# Shaping a minibinder's interface with RimM

The target is ribosome maturation factor RimM from Eubacteriales.

Target sequence: MIDKFRVGVITKTHGIKGEVSVFPTTDDNDRFEYLEKCYIKTGNKYTEVKVSGCKYFKNTVILKFEGLDKIEDVEKYIRSEIYVDRDDALALEDGEYYLADLIGLDVYEENGNKLGKIKDYLETPVQIVYIIEQEEEGKKDIMIPDVPEFIKDINLEENKMTVKLLKGMI

Starting minibinder, 70 residues: RRVEFEVYDGGFTMLRFEGIPFILPEDADEETAARINDFFDELIEEHEDDREVVDALREARAQYLRRRNQ

A model of the two together, with the target as the first chain:
Amino acid sequence: MIDKFRVGVITKTHGIKGEVSVFPTTDDNDRFEYLEKCYIKTGNKYTEVKVSGCKYFKNTVILKFEGLDKIEDVEKYIRSEIYVDRDDALALEDGEYYLADLIGLDVYEENGNKLGKIKDYLETPVQIVYIIEQEEEGKKDIMIPDVPEFIKDINLEENKMTVKLLKGMI
Amino acid sequence: RRVEFEVYDGGFTMLRFEGIPFILPEDADEETAARINDFFDELIEEHEDDREVVDALREARAQYLRRRNQ
């Protein structure tokens, strides 16, 4: 499991008192209300900051960090990614998962036939498409759209995804 | 073929463009339908010099929209 999870990207300063606009990179924008701390990633370095305020403005999240009170304190973080510890992430509802946690899952058809492992995913304007690397060398990757018709079960505890294939998908 | 379009039981269609599958639900809400339309517009614009591809994409979108309106 990864121990830090990206939840947003700082896009610009907001106001003059050290607030920043954050574009969420998760599906649940409500998580920012509950954050007490996060990490700002610059290059390979994570800087821990305490979150002292959260509000919503139009389609963005506005965060305030303890001790960062001026525009000059936060200008260096524009375009930086914000991370949280996995333990600080909001509890997922049933059937929810983070895409990064799906990398490496064993993928099976409903009949138990193993197809391979999730190697990557594509984020398209329409939907997520999973890329499955087959075990046999030289076989093409399998691409499966993330829709209920094809994705039948995801069990992270068993490291397993169950899918239904249609003719022509392989 | 670079553009394949197939209708499936269960109320969806599949567009396969250059091997990548895209599911187009017939019961898409307005926001999803708008994203699907924008996606077709982007593909058509990116391939505007290839009439065969453009014609196939426009036909696929027309078939999807007709099925969604039923």

Every structure and every outcome described here is a computed prediction, and none has been measured.

## The binder's second and third strands

The first design, R16M/L24I, changes Arg16 on the binder's second strand and Leu24 on its third. The starting sequence is the baseline, and since the calculation cannot place it reliably on RimM, neither old residue has contacts to describe. The pair is disfavored by the calculation. The variant is just as hard to place, so the structures offer no explanation, and both swaps are dropped.

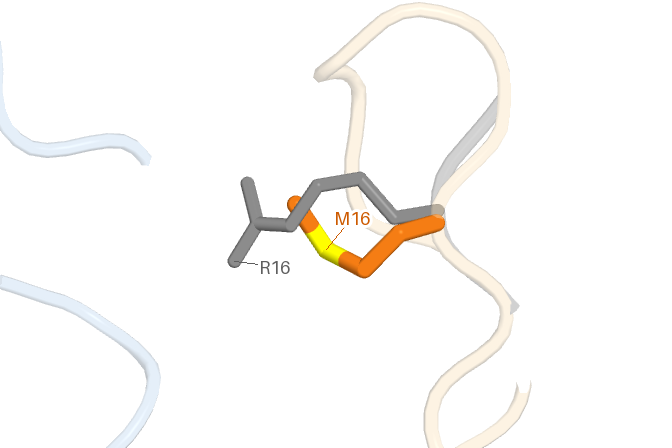
R16M, with the old binder laid onto the new pose, the old side chain in gray and the new in orange; target residues, blue in the close-ups, are too distant to be drawn here. Here and below, any dashes link polar atoms that lie close in one sampled model; only those that persist from model to model count as bonds in the text.

P21L replaces Pro21, a third-strand residue with no assignable partner, with the larger and more flexible leucine. This design comes out behind in the prediction. It also lacks a dependable position on the target, leaving the cause open, and the proline stays.

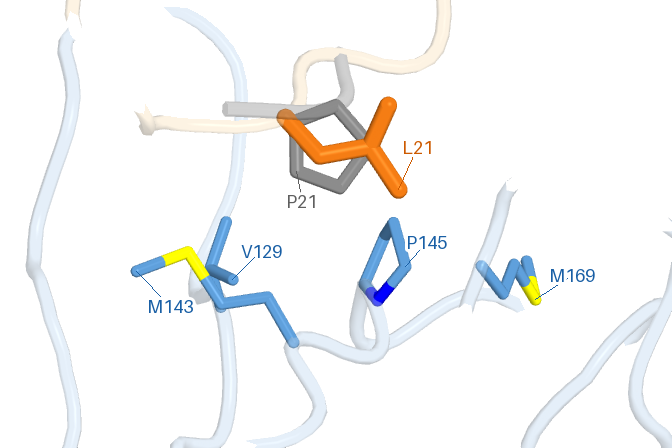
P21L with the target's Val129, Met143, Pro145 and Met169.

R16H/E42D puts histidine in place of Arg16 and shortens Glu42, on the binder's first helix, by one carbon. Neither has established contacts in the baseline. The design is predicted to bind worse. Its placement is uncertain, and the effects of the two swaps cannot be separated.

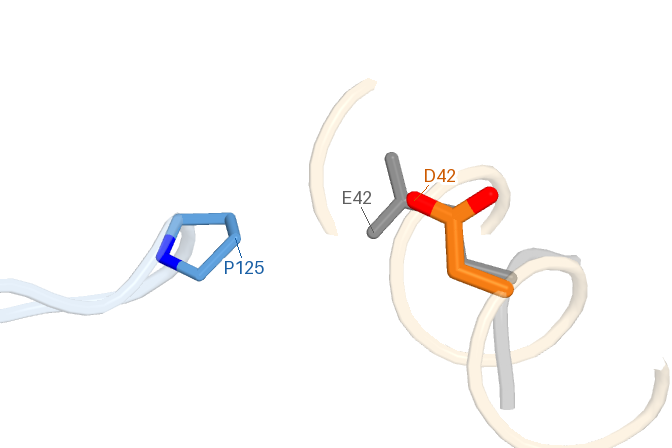
The E42D swap with the target's Pro125.

L24E turns the binder's Leu24, whose partners are likewise unknown, from a hydrophobic residue into an acidic one. The swap is predicted to be harmful. No trustworthy complex emerges to show why, and the starting sequence remains the baseline.

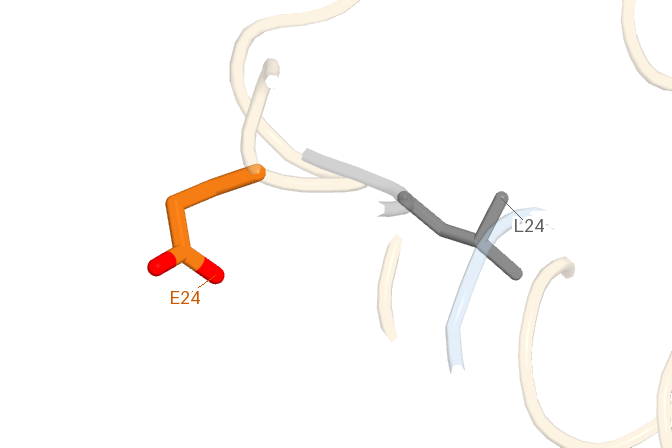
L24E, with the old binder laid onto the new pose and no target residue near enough to draw.

I23F exchanges the neighboring Ile23, also without defined contacts, for an aromatic residue. The design comes out far ahead in the prediction, and the binder now takes a definite position on RimM. The backbone of Phe23 forms a hydrogen bond with the target's Gln127, while the residue nestles against the target's Pro145, Val147, Glu149 and Phe150.

Isoleucine has the same backbone groups, so the hydrogen bond alone is an unlikely explanation. More plausibly, the broad ring fits this mostly nonpolar patch and holds the strand where the bond can form. I23F is carried forward as the new baseline.

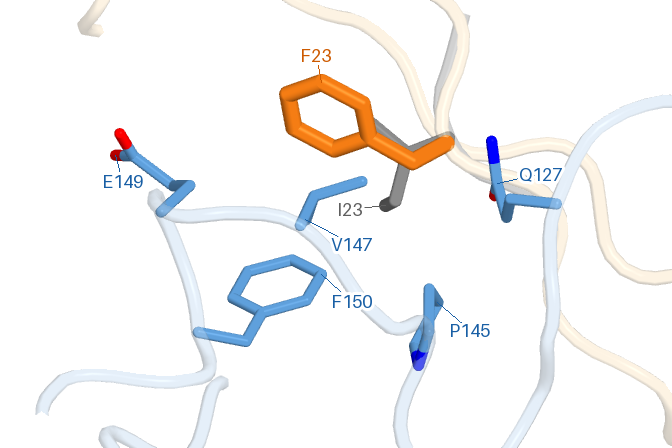
I23F, with the old binder laid onto the new pose, among the target's Gln127, Pro145, Val147, Glu149 and Phe150.

R16Y returns to the binder's Arg16, which in this baseline only grazes the target's Gly168 and Met169. The swap is favored by the calculation. Tyr16 rests on Gly168, and further contacts appear: the binder's Met14 reaches the target's Leu166, and the binder's Ile20 reaches the target's Met143.

Glycine leaves its backbone exposed, and a flat ring may cover that surface better than a flexible, charged chain does. The earlier methionine and histidine are poor comparisons, since each came with a second swap and without Phe23. R16Y joins I23F in the baseline.

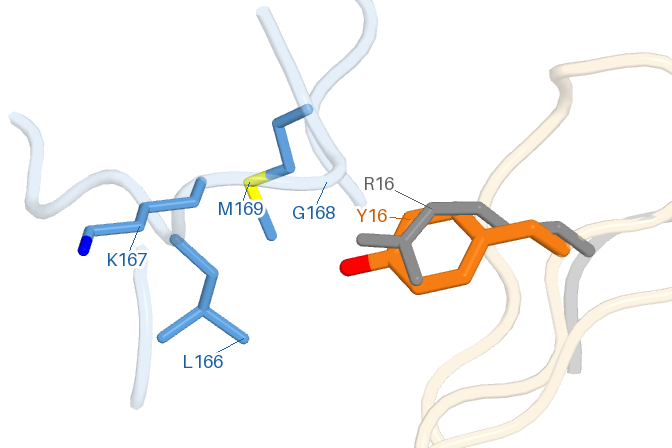
R16Y with the target's Leu166, Lys167, Gly168 and Met169.

## Around the target's Pro145 and Leu166

P21R/F39L alters two parts of the binder. Pro21 sits against the target's Val129, Met143 and Pro145, while Phe39, on the first helix, leans on the target's Pro125 and Val126. The design is predicted to bind far worse, and the calculation can no longer settle on a position for it. Pushing a long, charged arginine into a nonpolar patch is a likely cause, though losing the ring at position 39 could also contribute.

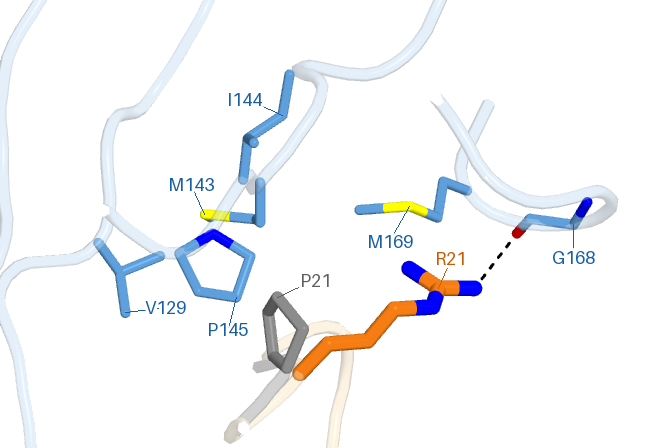
The P21R swap with target residues including Val129, Met143, Ile144 and Pro145.

Y8L replaces Tyr8, which lies on the binder's first strand and touches the target's Leu166. It comes out behind in the prediction. Leu8 keeps that contact and adds the target's Gly168 and Met169, but its neighbors rearrange. The binder's Tyr16 now hydrogen-bonds to the backbone of Gly168 instead of resting on it, and the binder's Met14 and Ile20 lose Leu166 and Met143, respectively. The local gain seems to cost the packing that arrived with Tyr16, which is why a swap must be read across the whole interface.

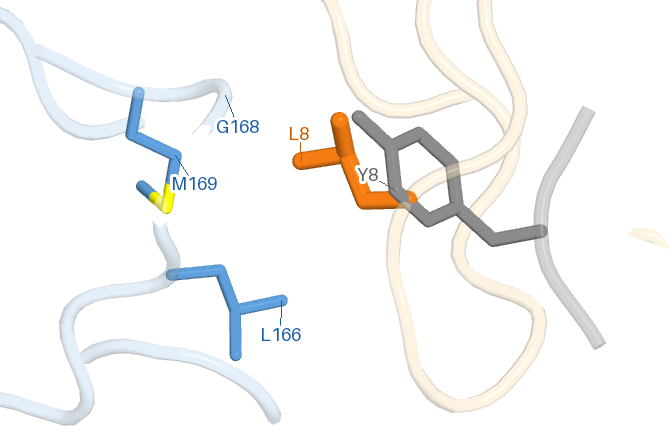
Y8L, with the old binder laid onto the new pose, beside the target's Leu166, Gly168 and Met169.

Y8F removes only the hydroxyl from the same Tyr8, next to the target's Leu166. The swap is predicted to be harmless, with no gain either. Phe8 still touches Leu166. Taken with the leucine result, this suggests that the ring matters here and the hydroxyl is dispensable. The baseline keeps Tyr8.

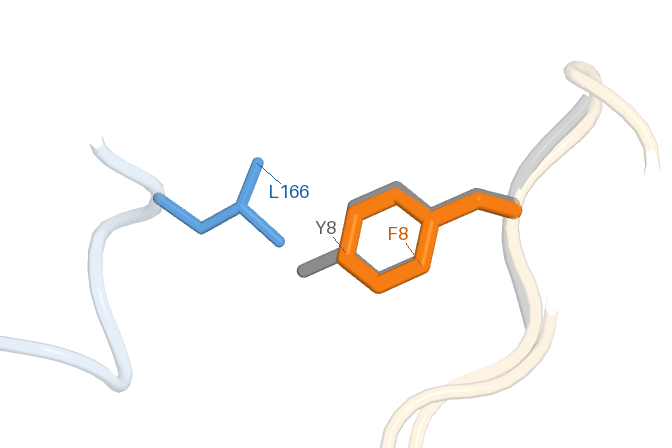
Y8F with the target's Leu166.

P21V puts a small, branched hydrophobic residue where the binder's Pro21 meets the target's Val129, Met143 and Pro145. It is strongly disfavored by the calculation, and the binder's placement becomes unreliable. Because valine is close to proline in size and is the only change, nonpolar character alone appears insufficient. Proline's closed ring may supply both a particular shape and a backbone restraint that this strand needs.

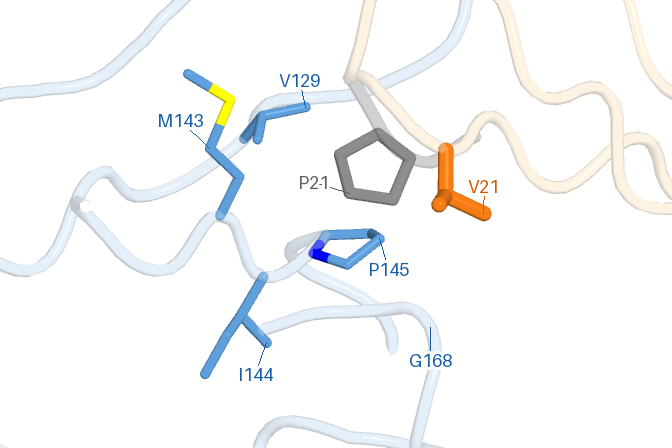
P21V with the target's Val129, Met143, Ile144, Pro145 and Gly168.

## The first helix and the binder's sheet

H47N changes His47, a residue of the binder's first helix with no lasting contact with RimM. The design comes out about level with the baseline. Asn47 does not engage the target either, which probably explains the indifference, and the swap is not kept.

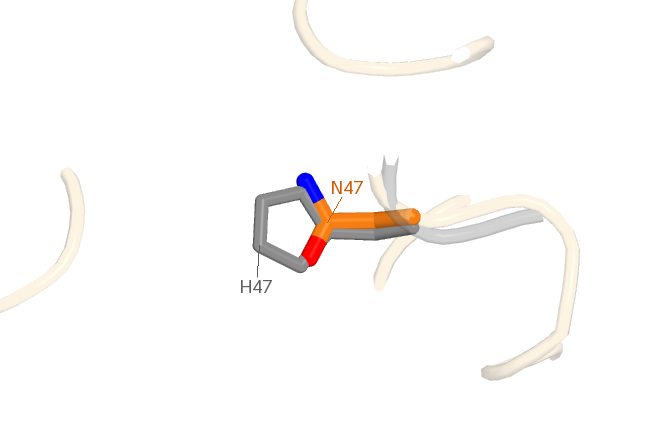
H47N, with no target residue close enough to be shown.

R35Y acts on the same helix, where Arg35 lies against the target's Pro125 and donates a hydrogen bond to its backbone. The design is predicted to bind worse. Tyr35 preserves both interactions and also reaches the target's Phe57, so the contacts do not account for the decline. Arg35 stays.

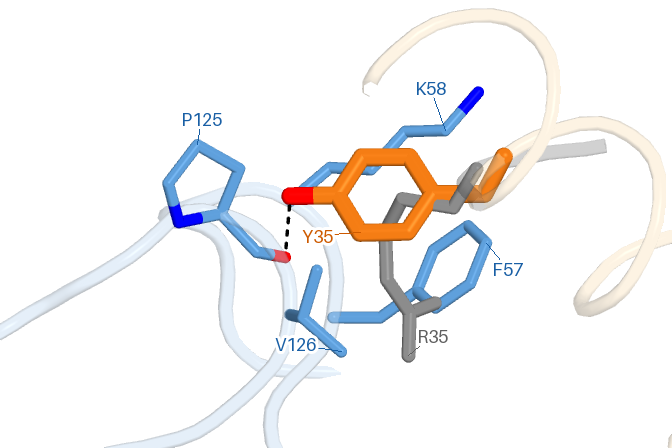
R35Y, with the old binder laid onto the new pose, near the target's Phe57, Lys58, Pro125 and Val126.

M14F places a ring on the binder's second strand, where Met14 touches the target's Phe150 and Leu166. It comes out far behind in the prediction. Phe14 keeps Phe150 but trades Leu166 for the target's Pro145 and Met169. The binder's Tyr8 picks up the target's Gly168 and Met169, while the binder's Tyr16 and Ile20 lose their hold on Gly168 and Met143.

Methionine can bend to fit between neighbors, whereas a rigid ring may force the sheet to sit differently. Y8L loses those same Tyr16 and Ile20 contacts, which hints that they mark the preferred arrangement.

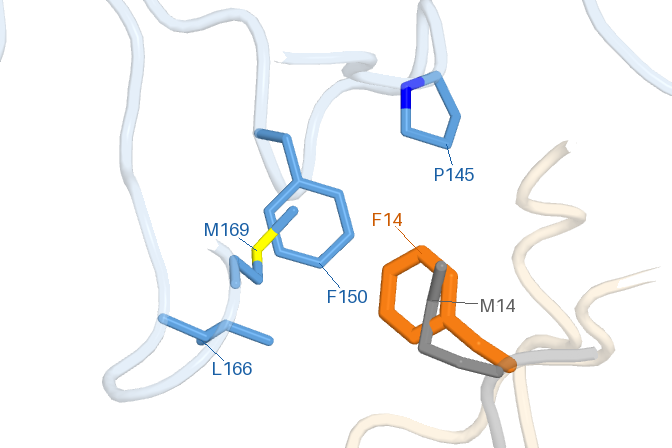
M14F, with the old binder laid onto the new pose, among the target's Pro145, Phe150, Leu166 and Met169.

E42K reverses the charge of the binder's Glu42, which just brushes the target's Pro125. The prediction is essentially unchanged. Lys42 makes no persistent contact with the target, so charge at this peripheral site seems to matter little. The baseline retains Glu42.

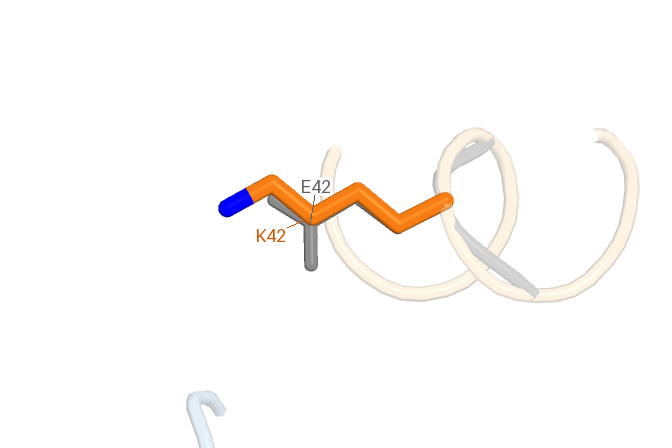
E42K, with the old binder laid onto the new pose and no target residue within drawing range.

P21H/E42K combines that reversal near Pro125 with histidine in place of the binder's Pro21, the partner of the target's Val129, Met143 and Pro145. The pair is predicted to be very harmful, and no reliable binding position remains. Since E42K alone is neutral, histidine is the probable cause. Its ring is larger and more polar than proline's and does not restrain the backbone.

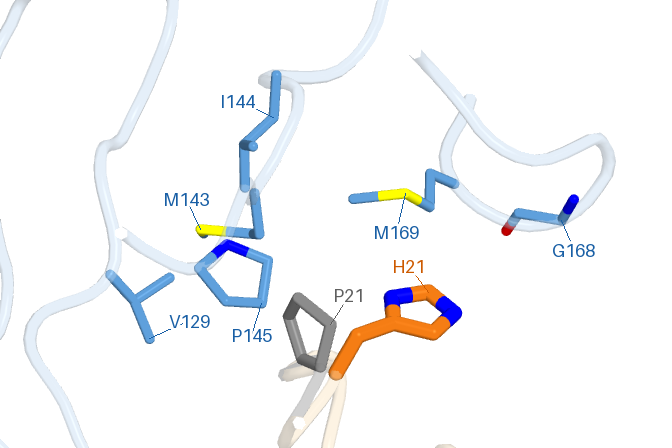
The P21H swap with target residues including Val129, Met143, Pro145 and Met169.

P21M/F39W sets methionine at the same proline site and enlarges the binder's Phe39, which rests on the target's Pro125 and Val126. The calculation heavily disfavors the design and cannot place it with any certainty. Tryptophan may be too bulky, but its effect is not isolated. Losing the proline could be enough, as it is with valine.

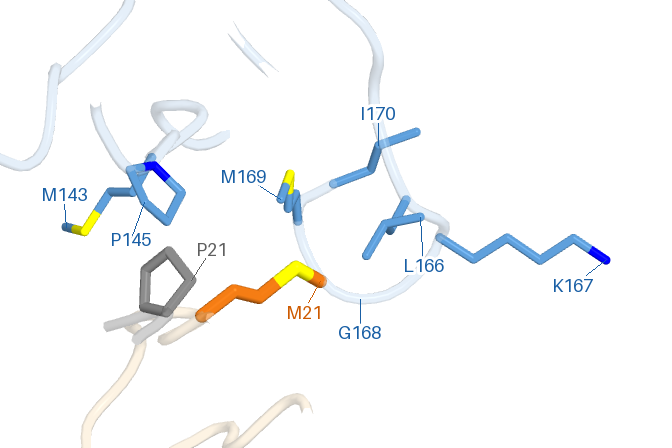
The P21M swap, with the variant laid onto the earlier design's pose, near target residues including Met143, Pro145, Leu166 and Met169.

## Around the target's Val126 and Gln127

T32M/Q63A changes Thr32 on the binder's first helix and Gln63 on its second, neither of which is in steady contact with RimM. The design is predicted to bind better. Met32 reaches the target's Val126, while Ala63 has no regular partner on the target.

The longer, nonpolar methionine plausibly extends the hydrophobic contact with this target loop. Alanine favors helices and might help the binder's own fold, however, so neither swap can take sole credit. Both enter the baseline.

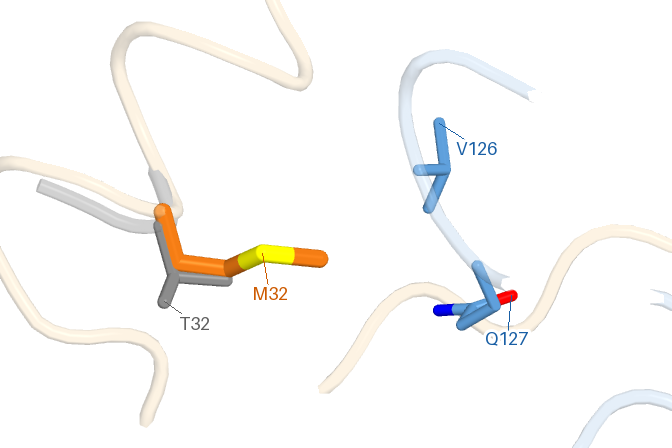
The T32M swap with the target's Val126 and Gln127.

F12S/F23R replaces two of the binder's rings with polar side chains. Phe12, on the second strand, touches the target's Glu149, Phe150 and Leu166. Phe23 covers the target's Pro145, Val147, Glu149 and Phe150 and bonds through its backbone to Gln127. The design falls far behind in the prediction.

Ser12 hydrogen-bonds to Glu149, and Arg23 forms a salt bridge with it while keeping Gln127, Val147 and Phe150. The binder's Tyr8 gains a hydrogen bond to the target's Gly168 backbone, and its Ile20 reaches the target's Val129. However, position 12 gives up Phe150 and Leu166, position 23 gives up Pro145, and the binder's Phe22 leaves the target's Val126. Polar bonds must compete with water and probably cannot repay the lost nonpolar packing. How the two swaps share the cost is unknown, and neither is kept.

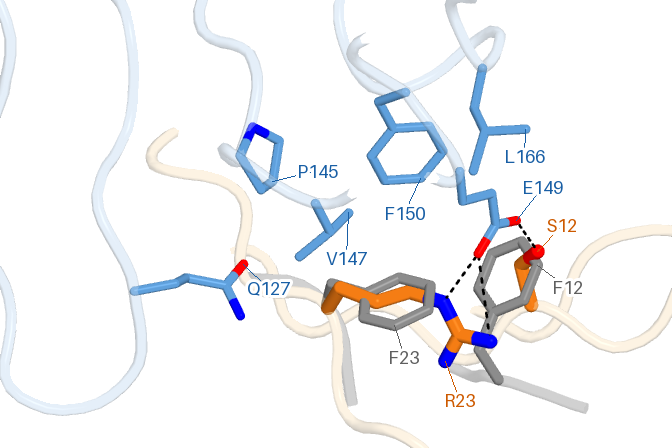
F12S/F23R with the target's Gln127, Pro145, Val147, Glu149, Phe150 and Leu166.

I36L moves the side-chain branch of the binder's Ile36, a first-helix residue that only skims the target's Val126. The swap is predicted to be neutral. Leu36 makes fuller contact with Val126, but the binder's Ile20 loses the target's Met143. The two effects may cancel, and Ile36 remains.

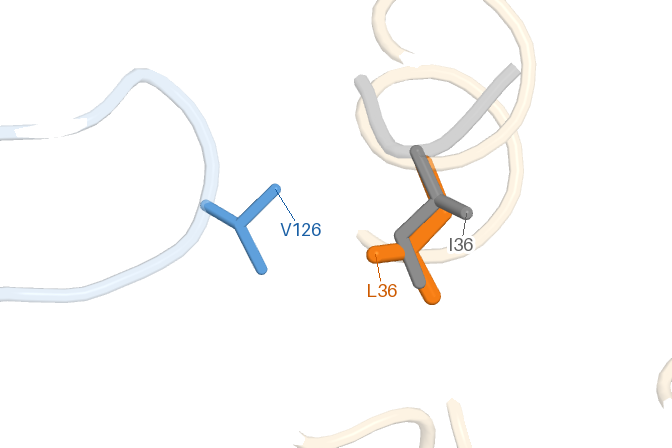
I36L with the target's Val126.

## The interface as a whole

The best design overall carries R16Y/I23F/T32M/Q63A. It is predicted to bind far better than the starting sequence, and its interface is modelled with confidence.

Final sequence: RRVEFEVYDGGFTMLYFEGIPFFLPEDADEEMAARINDFFDELIEEHEDDREVVDALREARAAYLRRRNQ

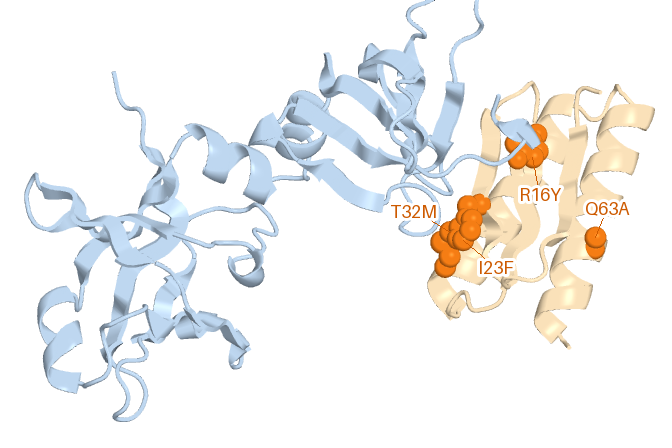
The whole final complex, with the target in pale blue, the binder in pale orange and the side chains that differ from the start as orange spheres.

The predictions favor a largely nonpolar binder face built around the third strand. Position 23 does best with phenylalanine, covering the target's Pro145, Val147, Glu149 and Phe150 while its backbone bonds to Gln127. Position 21 calls for proline against the target's Val129, Met143 and Pro145, as every design that replaces it comes out behind. Alongside, the binder's Ile20 meets the target's Leu122 and Met143, and its Phe22 meets Thr124 and Val126, though neither is varied.

Toward the target's Phe150, Leu166 and Gly168, the calculation prefers a binder with an aromatic ring at 8, flexible methionine at 14 and tyrosine at 16. Keeping Phe12 also looks prudent, although it is changed only together with Phe23. At the target's Pro125 and Val126, the favored helix offers Arg35 for a hydrogen bond to the backbone and the nonpolar Phe39 and Met32 for packing, the latter tested only with Ala63.

The predictions argue against replacing the binder's Pro21, putting phenylalanine at 14, leucine at 8 or tyrosine at 35, and trading the rings at 12 and 23 for polar partners of the target's Glu149. Positions 36, 42 and 47 tolerate the single swaps tried, without benefit. On this surface, added contacts tend to be favored only when the existing packing survives.